Reviewing nanobody swaps against the Bacillales helix-turn-helix protein

The target is a helix-turn-helix protein from Bacillales, possibly one domain of a longer chain: MFGLGKPRSKFGKWLDKKGIKQQWVAEKSKVSRGTISQLAIDDSRSPTYKNAVKLIKVLREIDPSIRADQFWDI
The binder is a nanobody, and the first working design was: QVQLQESGGGLVQAGGSLRLSCAASGQTSSLKAMGWFRQAPGKEREFVALILRRNGTTYYADSVQGRFTISRDNAETTVYLQMNSLKPEDTAVYYCAAAESSNVFLEEYWTYWGQGTQVTVSS
Every structure and every binding outcome described here came from computation, and none was measured at the bench. Residues are numbered sequentially along each chain.

The first candidate carried Leu106Phe, in the binder's CDR3. Following this swap, the complex with the target was predicted to be less stable, so Leu106 stayed. Neither version gave a pose reliable enough to read contacts from, so the structures do not explain the decline.

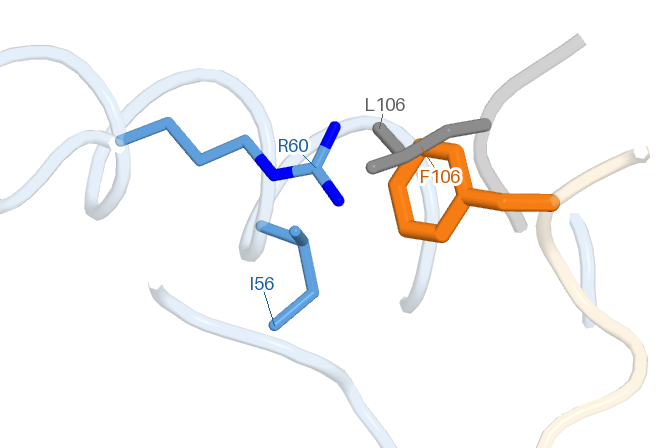
Leu106Phe beside target Ile56 and Arg60, with the old side chain in gray, the new one in orange and the target's residues in blue. In every panel, a dashed line is a polar contact in that particular model; some don't hold up in repeat predictions, and the text doesn't count them.

The next change to the binder was Leu52Gly, in CDR2. The predicted outcome for binding was a large improvement, and Gly52 entered the working design. The binder now had a readable pose, in which Gly52 itself only grazed the target's Ile74. So slight a touch cannot account for the gain; losing a bulky, greasy side chain may have let the surrounding loop settle against the target.

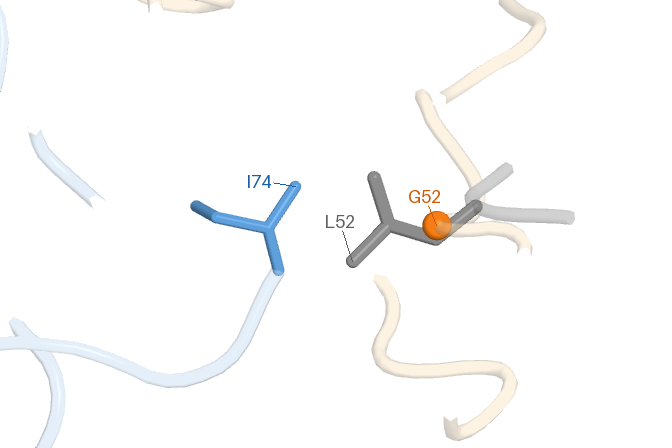
Leu52Gly beside target Ile74.

Ser102Lys and Asn103Ser, neighbors in CDR3, came next. Placed in the working design, the pair was predicted to shift binding strongly and unfavorably, and it was dropped. Ser102 had hydrogen-bonded to the target's Asp69 and rested against it; Lys102 touched Asp69 and Ile74 without that bond. Asn103 had packed on Arg67 while its side chain bonded to the backbone of Ala68, whereas Ser103 merely brushed Arg60 and Arg67. The shorter serine probably could not replace what asparagine did, though the two swaps were not separated.

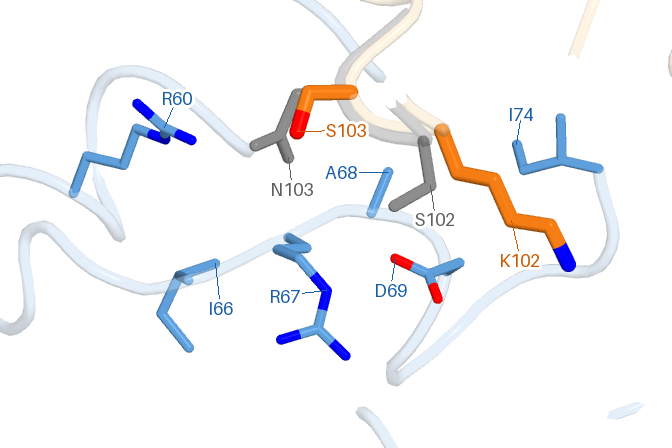
Ser102Lys and Asn103Ser beside target Arg60, Ile66, Arg67, Ala68, Asp69 and Ile74.

Another candidate paired Leu50Phe in CDR2 with Leu106Phe in CDR3. Following these swaps, the complex was modelled as less stable, and the working design was kept. Phe50 still packed on the target's Tyr49, as Leu50 had. Phe106 kept Ile56 but exchanged Arg60 for Lys57. Nearby, Asn103 gave up its bond to the Ala68 backbone for one to Arg60, and Tyr59 stopped packing on Tyr49 but hydrogen-bonded to Ser46. The larger rings may have pushed their neighbors out of place.

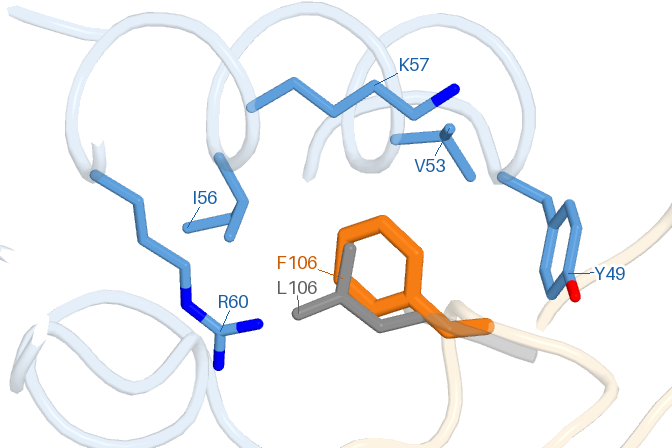
Leu106Phe beside target Tyr49, Val53, Ile56, Lys57 and Arg60.

Two more CDR3 positions were then changed together: Leu106Tyr and Tyr109Val. The expected outcome for binding was a steep decline, and neither was carried forward. Tyr106 kept leucine's packing on Ile56 and Arg60 and added a hydrogen bond to Arg60. Tyr109 had also bonded to Arg60, but Val109 reached nothing on the target. Valine is small and its side chain cannot hydrogen-bond, which may explain part of the loss. A new salt bridge from the binder's Glu108 to Arg60 did not rescue the candidate.

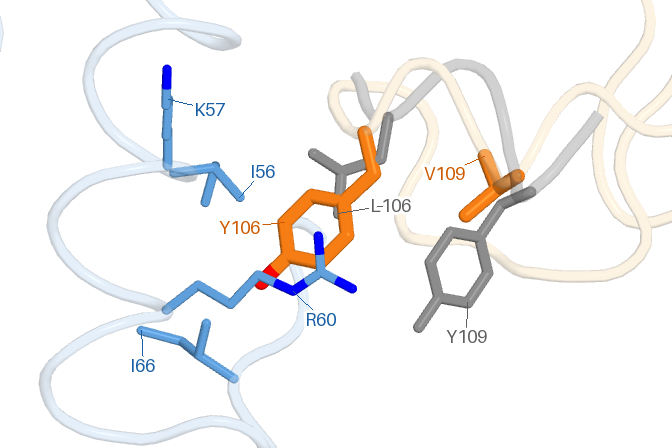
Leu106Tyr and Tyr109Val beside target Ile56, Lys57, Arg60 and Ile66.

The following candidate combined Tyr59Arg in CDR2 with Ser102Glu and Phe105Tyr in CDR3. Placed in the working design, the three were predicted to shift binding strongly and unfavorably, so all were rejected. Tyr59 had packed on Ser46 and Tyr49 and bonded to the backbone of Asp73; Arg59 made only glancing contacts. Glu102 lost the bond to Asp69 and sat near Asp73, where two negative charges would be expected to repel. Tyr105 kept most of phenylalanine's packing but lost Ile74. The share owed to each swap is unknown.

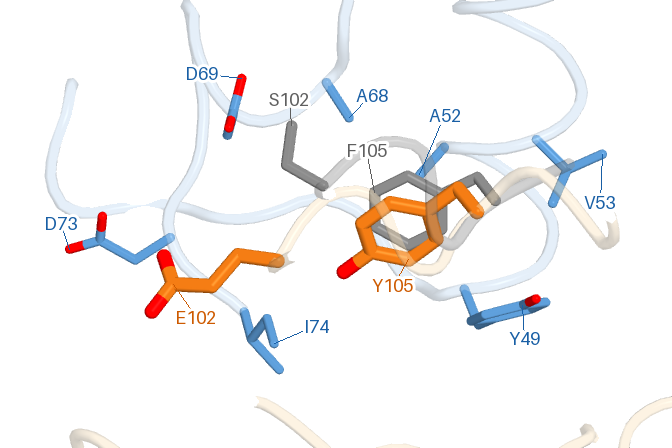
Phe105Tyr and Ser102Glu beside target Tyr49, Ala52, Val53, Ala68, Asp69, Asp73 and Ile74.

Thr57Ile in CDR2 was tried with Asn103Asp in CDR3. Following these swaps, the complex was predicted to be far less stable, and the working design stood. Ile57 still packed on Asp73 but no longer on Ile74. Asp103 formed a salt bridge with Arg60, at the cost of asparagine's packing on Arg67 and its bond to the Ala68 backbone. The new charge pair apparently did not make up for the combined losses.

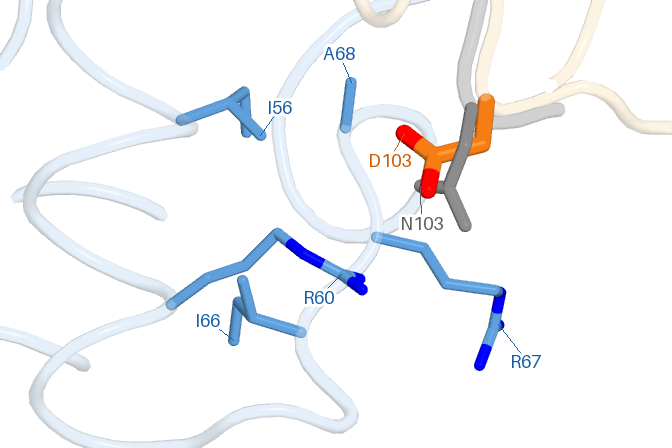
Asn103Asp beside target Ile56, Arg60, Ile66, Arg67 and Ala68.

Asn103Trp was then tested alone. The predicted outcome for binding was a severe decline, and Asn103 was retained. Trp103 packed on Ser65 and Arg67 and bonded to the backbone of Ile66 instead of Ala68. It was hardly short of contacts, so the likelier problem is size: a side chain this much larger may not fit where asparagine did.

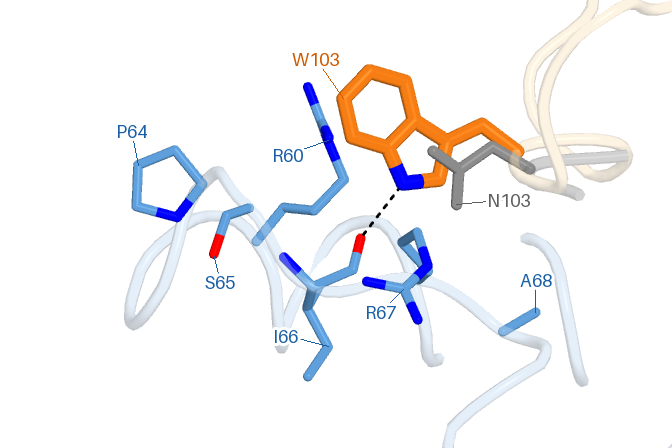
Asn103Trp beside target Arg60, Pro64, Ser65, Ile66, Arg67 and Ala68.

Thr57Lys, also a lone swap, came next. Placed in the working design, it was predicted to leave binding about where it was, and it was not adopted. Lys57 packed on Asp73 and Ile74 just as Thr57 had. The carbon chain of lysine can plausibly stand in for threonine there, and no salt bridge to Asp73 appeared.

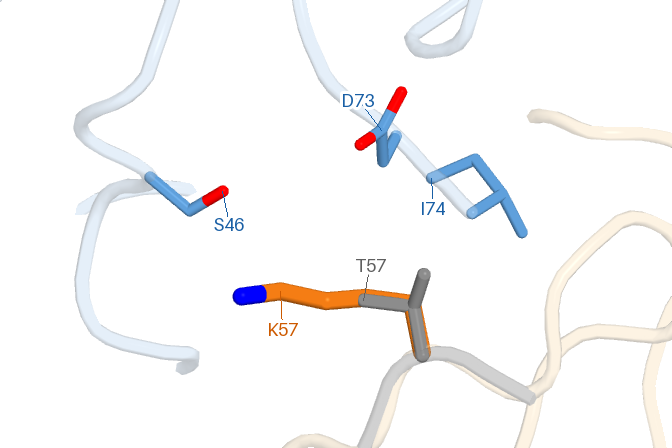
Thr57Lys beside target Ser46, Asp73 and Ile74.

Gly52Thr in CDR2 and Asn103Leu in CDR3 formed the next candidate. Following them, the complex was modelled as far less stable, and both were discarded. Thr52 packed on Ile74, while the binder's Thr57 lost its own contact with that residue and Tyr59 lost Tyr49. Leu103 packed on Arg60 and Arg67 but, with a nonpolar side chain, could not keep the bond to the Ala68 backbone. That loss probably mattered, although Gly52Thr may have contributed.

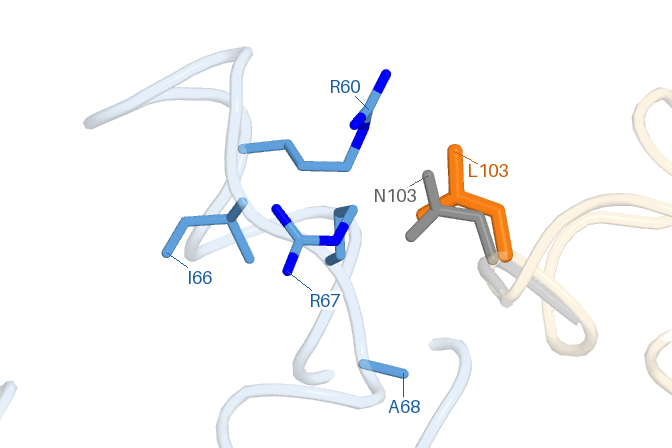
Asn103Leu beside target Arg60, Ile66, Arg67 and Ala68.

Three swaps followed together: Arg54Lys and Thr57Tyr in CDR2, and Leu106Thr in CDR3. The predicted outcome for binding was essentially no change, and the working design kept its original residues. Tyr57 held threonine's packing on Asp73 and Ile74 and added a hydrogen bond to Asp73. Thr106 only skimmed Ile56 and Arg60, where leucine had packed, and Lys54 gave up a faint touch on Ile74. The gain at 57 may have offset the loss at 106.

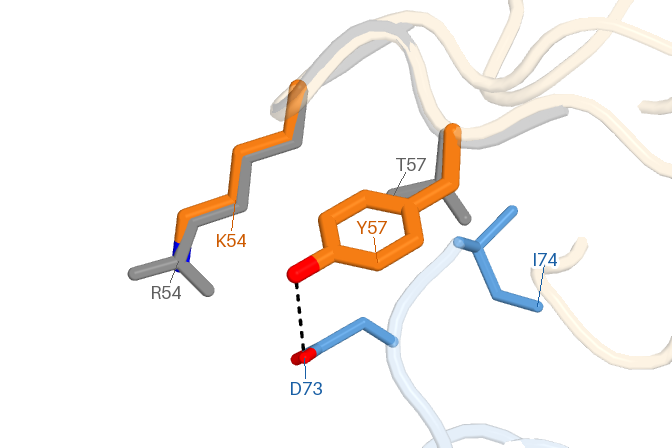
Thr57Tyr and Arg54Lys beside target Asp73 and Ile74.

Thr57Lys returned, now joined by Ala99Thr and Ser102Gly in CDR3. Placed in the working design, this set was predicted to shift binding favorably, and all three swaps were carried forward. Lys57 again matched threonine's contacts, and position 99 touched nothing before or after. Gly102 replaced serine's side-chain bond to Asp69 with a backbone-to-backbone one. The binder's Lys32, in CDR1, gained a salt bridge with Asp69, and Asn103 added a bond to the Ile66 backbone. Removing the serine side chain may have made room for Lys32, but the swaps were never separated. Thr57Lys alone had been neutral.

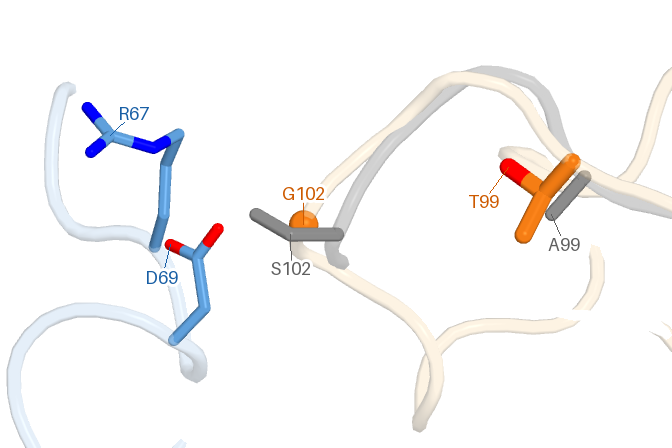
Ser102Gly and Ala99Thr beside target Arg67 and Asp69.

Gly102Ser and Asn103Phe were tried next. Following these swaps, the complex was predicted to be far less stable, and the working design was unchanged. Ser102 packed on Arg67 and lost the backbone bond to Asp69, and Lys32 lost its salt bridge there. Phe103 packed on Arg60 and Arg67 but, lacking a polar group, could not replace asparagine's bonds to the backbones of Ile66 and Ala68.

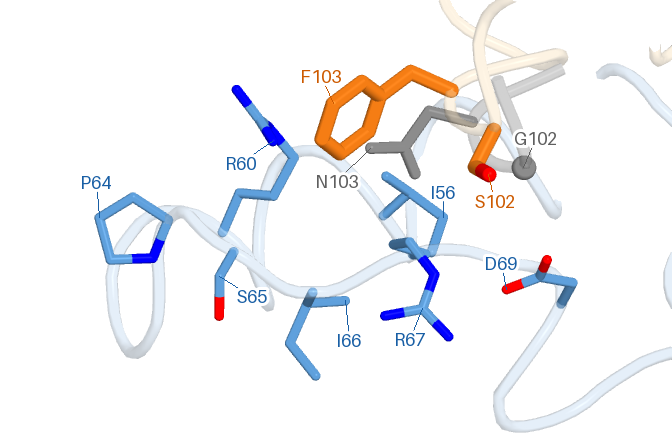
Asn103Phe and Gly102Ser beside target Ile56, Arg60, Pro64, Ser65, Ile66, Arg67 and Asp69.

Gly52Met and Arg54Met, both in CDR2, made up another candidate. The expected outcome for binding was a marked decline, and both were refused. Met52 packed on Ile74, while Met54 touched nothing. Lys57 lost its packing on Asp73 and Ile74, and the Lys32 salt bridge disappeared. The bulkier Met52 may have crowded Lys57 away from Ile74.

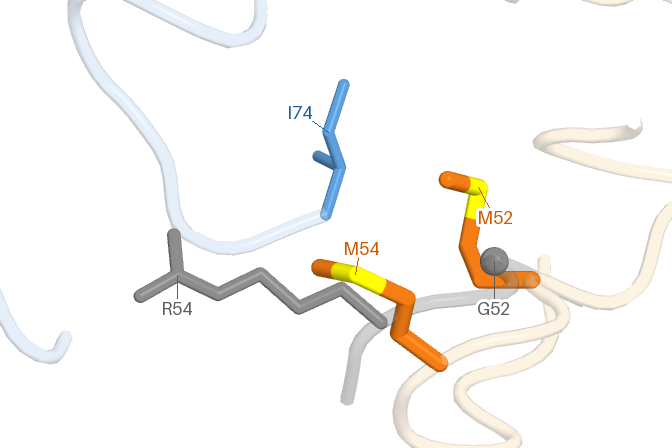
Gly52Met and Arg54Met beside target Ile74.

Arg53Met in CDR2 was paired with Phe105Ile in CDR3. Placed in the working design, the pair was predicted to shift binding strongly and unfavorably, so neither stayed. The model no longer settled on a dependable pose. Arg53 had made no steady contact, whereas Phe105 had packed on Tyr49, Ala52, Val53, Ala68 and Ile74. Losing that aromatic ring is the likelier cause, though not a proven one.

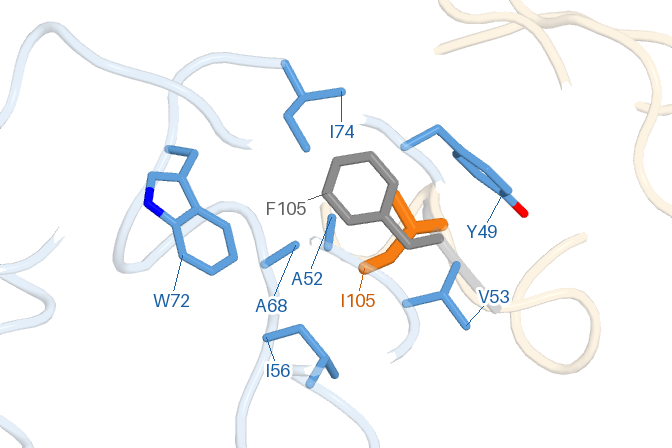
Phe105Ile beside target Tyr49, Ala52, Val53, Ile56, Ala68, Trp72 and Ile74.

The next candidate held Gly52Lys, Tyr59Ile and Tyr109Phe. Following the three swaps, the complex was predicted to be far less stable, and the working design remained. Again no trustworthy pose emerged, so the new contacts are unknown. Isoleucine at 59 could not have kept tyrosine's side-chain bond to the Asp73 backbone, which may be part of the reason.

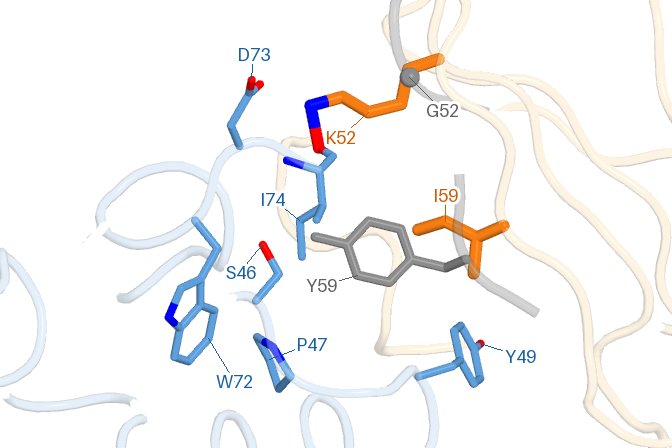
Tyr59Ile and Gly52Lys beside target Ser46, Pro47, Tyr49, Trp72, Asp73 and Ile74.

Gly52Lys then appeared with Phe105Tyr. The predicted outcome for binding was a heavy decline, and both were set aside. The pose was once more unreliable. Lysine brings bulk and charge where glycine had neither, and tyrosine puts a polar group where phenylalanine had packed; the result does not show which did the harm.

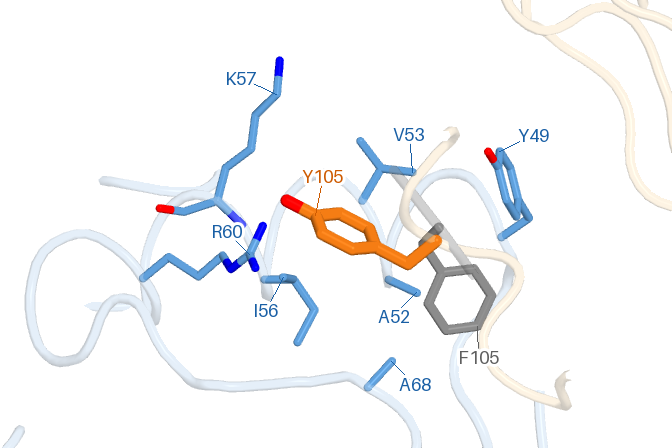
Phe105Tyr beside target Tyr49, Ala52, Val53, Ile56, Lys57, Arg60 and Ala68.

Tyr109Phe was next combined with Trp110Tyr, both in CDR3. Placed in the working design, the pair was predicted to shift binding favorably, and both were adopted. Phe109 packed on Arg60 in place of tyrosine's hydrogen bond, and position 110 made no steady contact either way. The backbone of Phe105 gained a bond to Tyr49, though its ring lost Val53 and Ile74, and Tyr59 lost its packing on Tyr49. This mixed exchange does not clearly explain the gain.

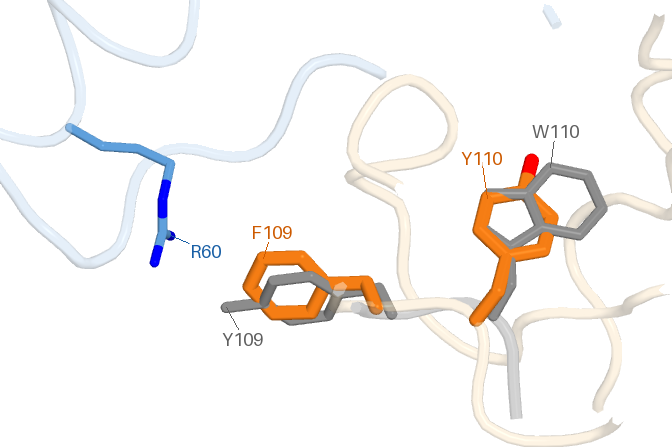
Tyr109Phe and Trp110Tyr beside target Arg60.

That candidate was the best of the series, predicted to bind far better than the starting design: QVQLQESGGGLVQAGGSLRLSCAASGQTSSLKAMGWFRQAPGKEREFVALIGRRNGKTYYADSVQGRFTISRDNAETTVYLQMNSLKPEDTAVYYCAATESGNVFLEEFYTYWGQGTQVTVSS

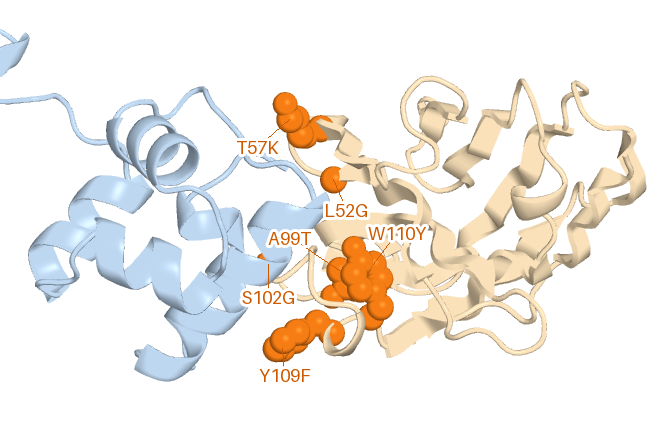
The whole complex, with the target in pale blue, the binder in pale orange and the side chains that differ from the start as orange spheres.

The predictions favor a binder that meets this target mainly through CDR2 and CDR3. Position 103 wants asparagine, whose side chain bonds to the backbones of Ile66 and Ala68: tryptophan failed there alone, and serine, aspartate, leucine and phenylalanine all sat in candidates that fell far behind. Position 105 appears to want phenylalanine, packed on Tyr49, Ala52 and Ala68; tyrosine and isoleucine appeared only in losing combinations. Position 59 seems to need tyrosine, for its bonds to Ser46 and the Asp73 backbone.

Small is safest at 52 and 102. Glycine at 52 brought a large predicted gain over leucine, and every larger residue tried there later came in a losing combination. Glycine at 102 belonged to an improved set, in which Lys32 paired with Asp69; glutamate, which adds negative charge near Asp73, is best avoided. Position 57 is more forgiving, since lysine matched threonine. Leucine remains the sound choice at 106, where phenylalanine lost both times. At 109, phenylalanine packed on Arg60 is favored, with the caveat that it succeeded only alongside Trp110Tyr.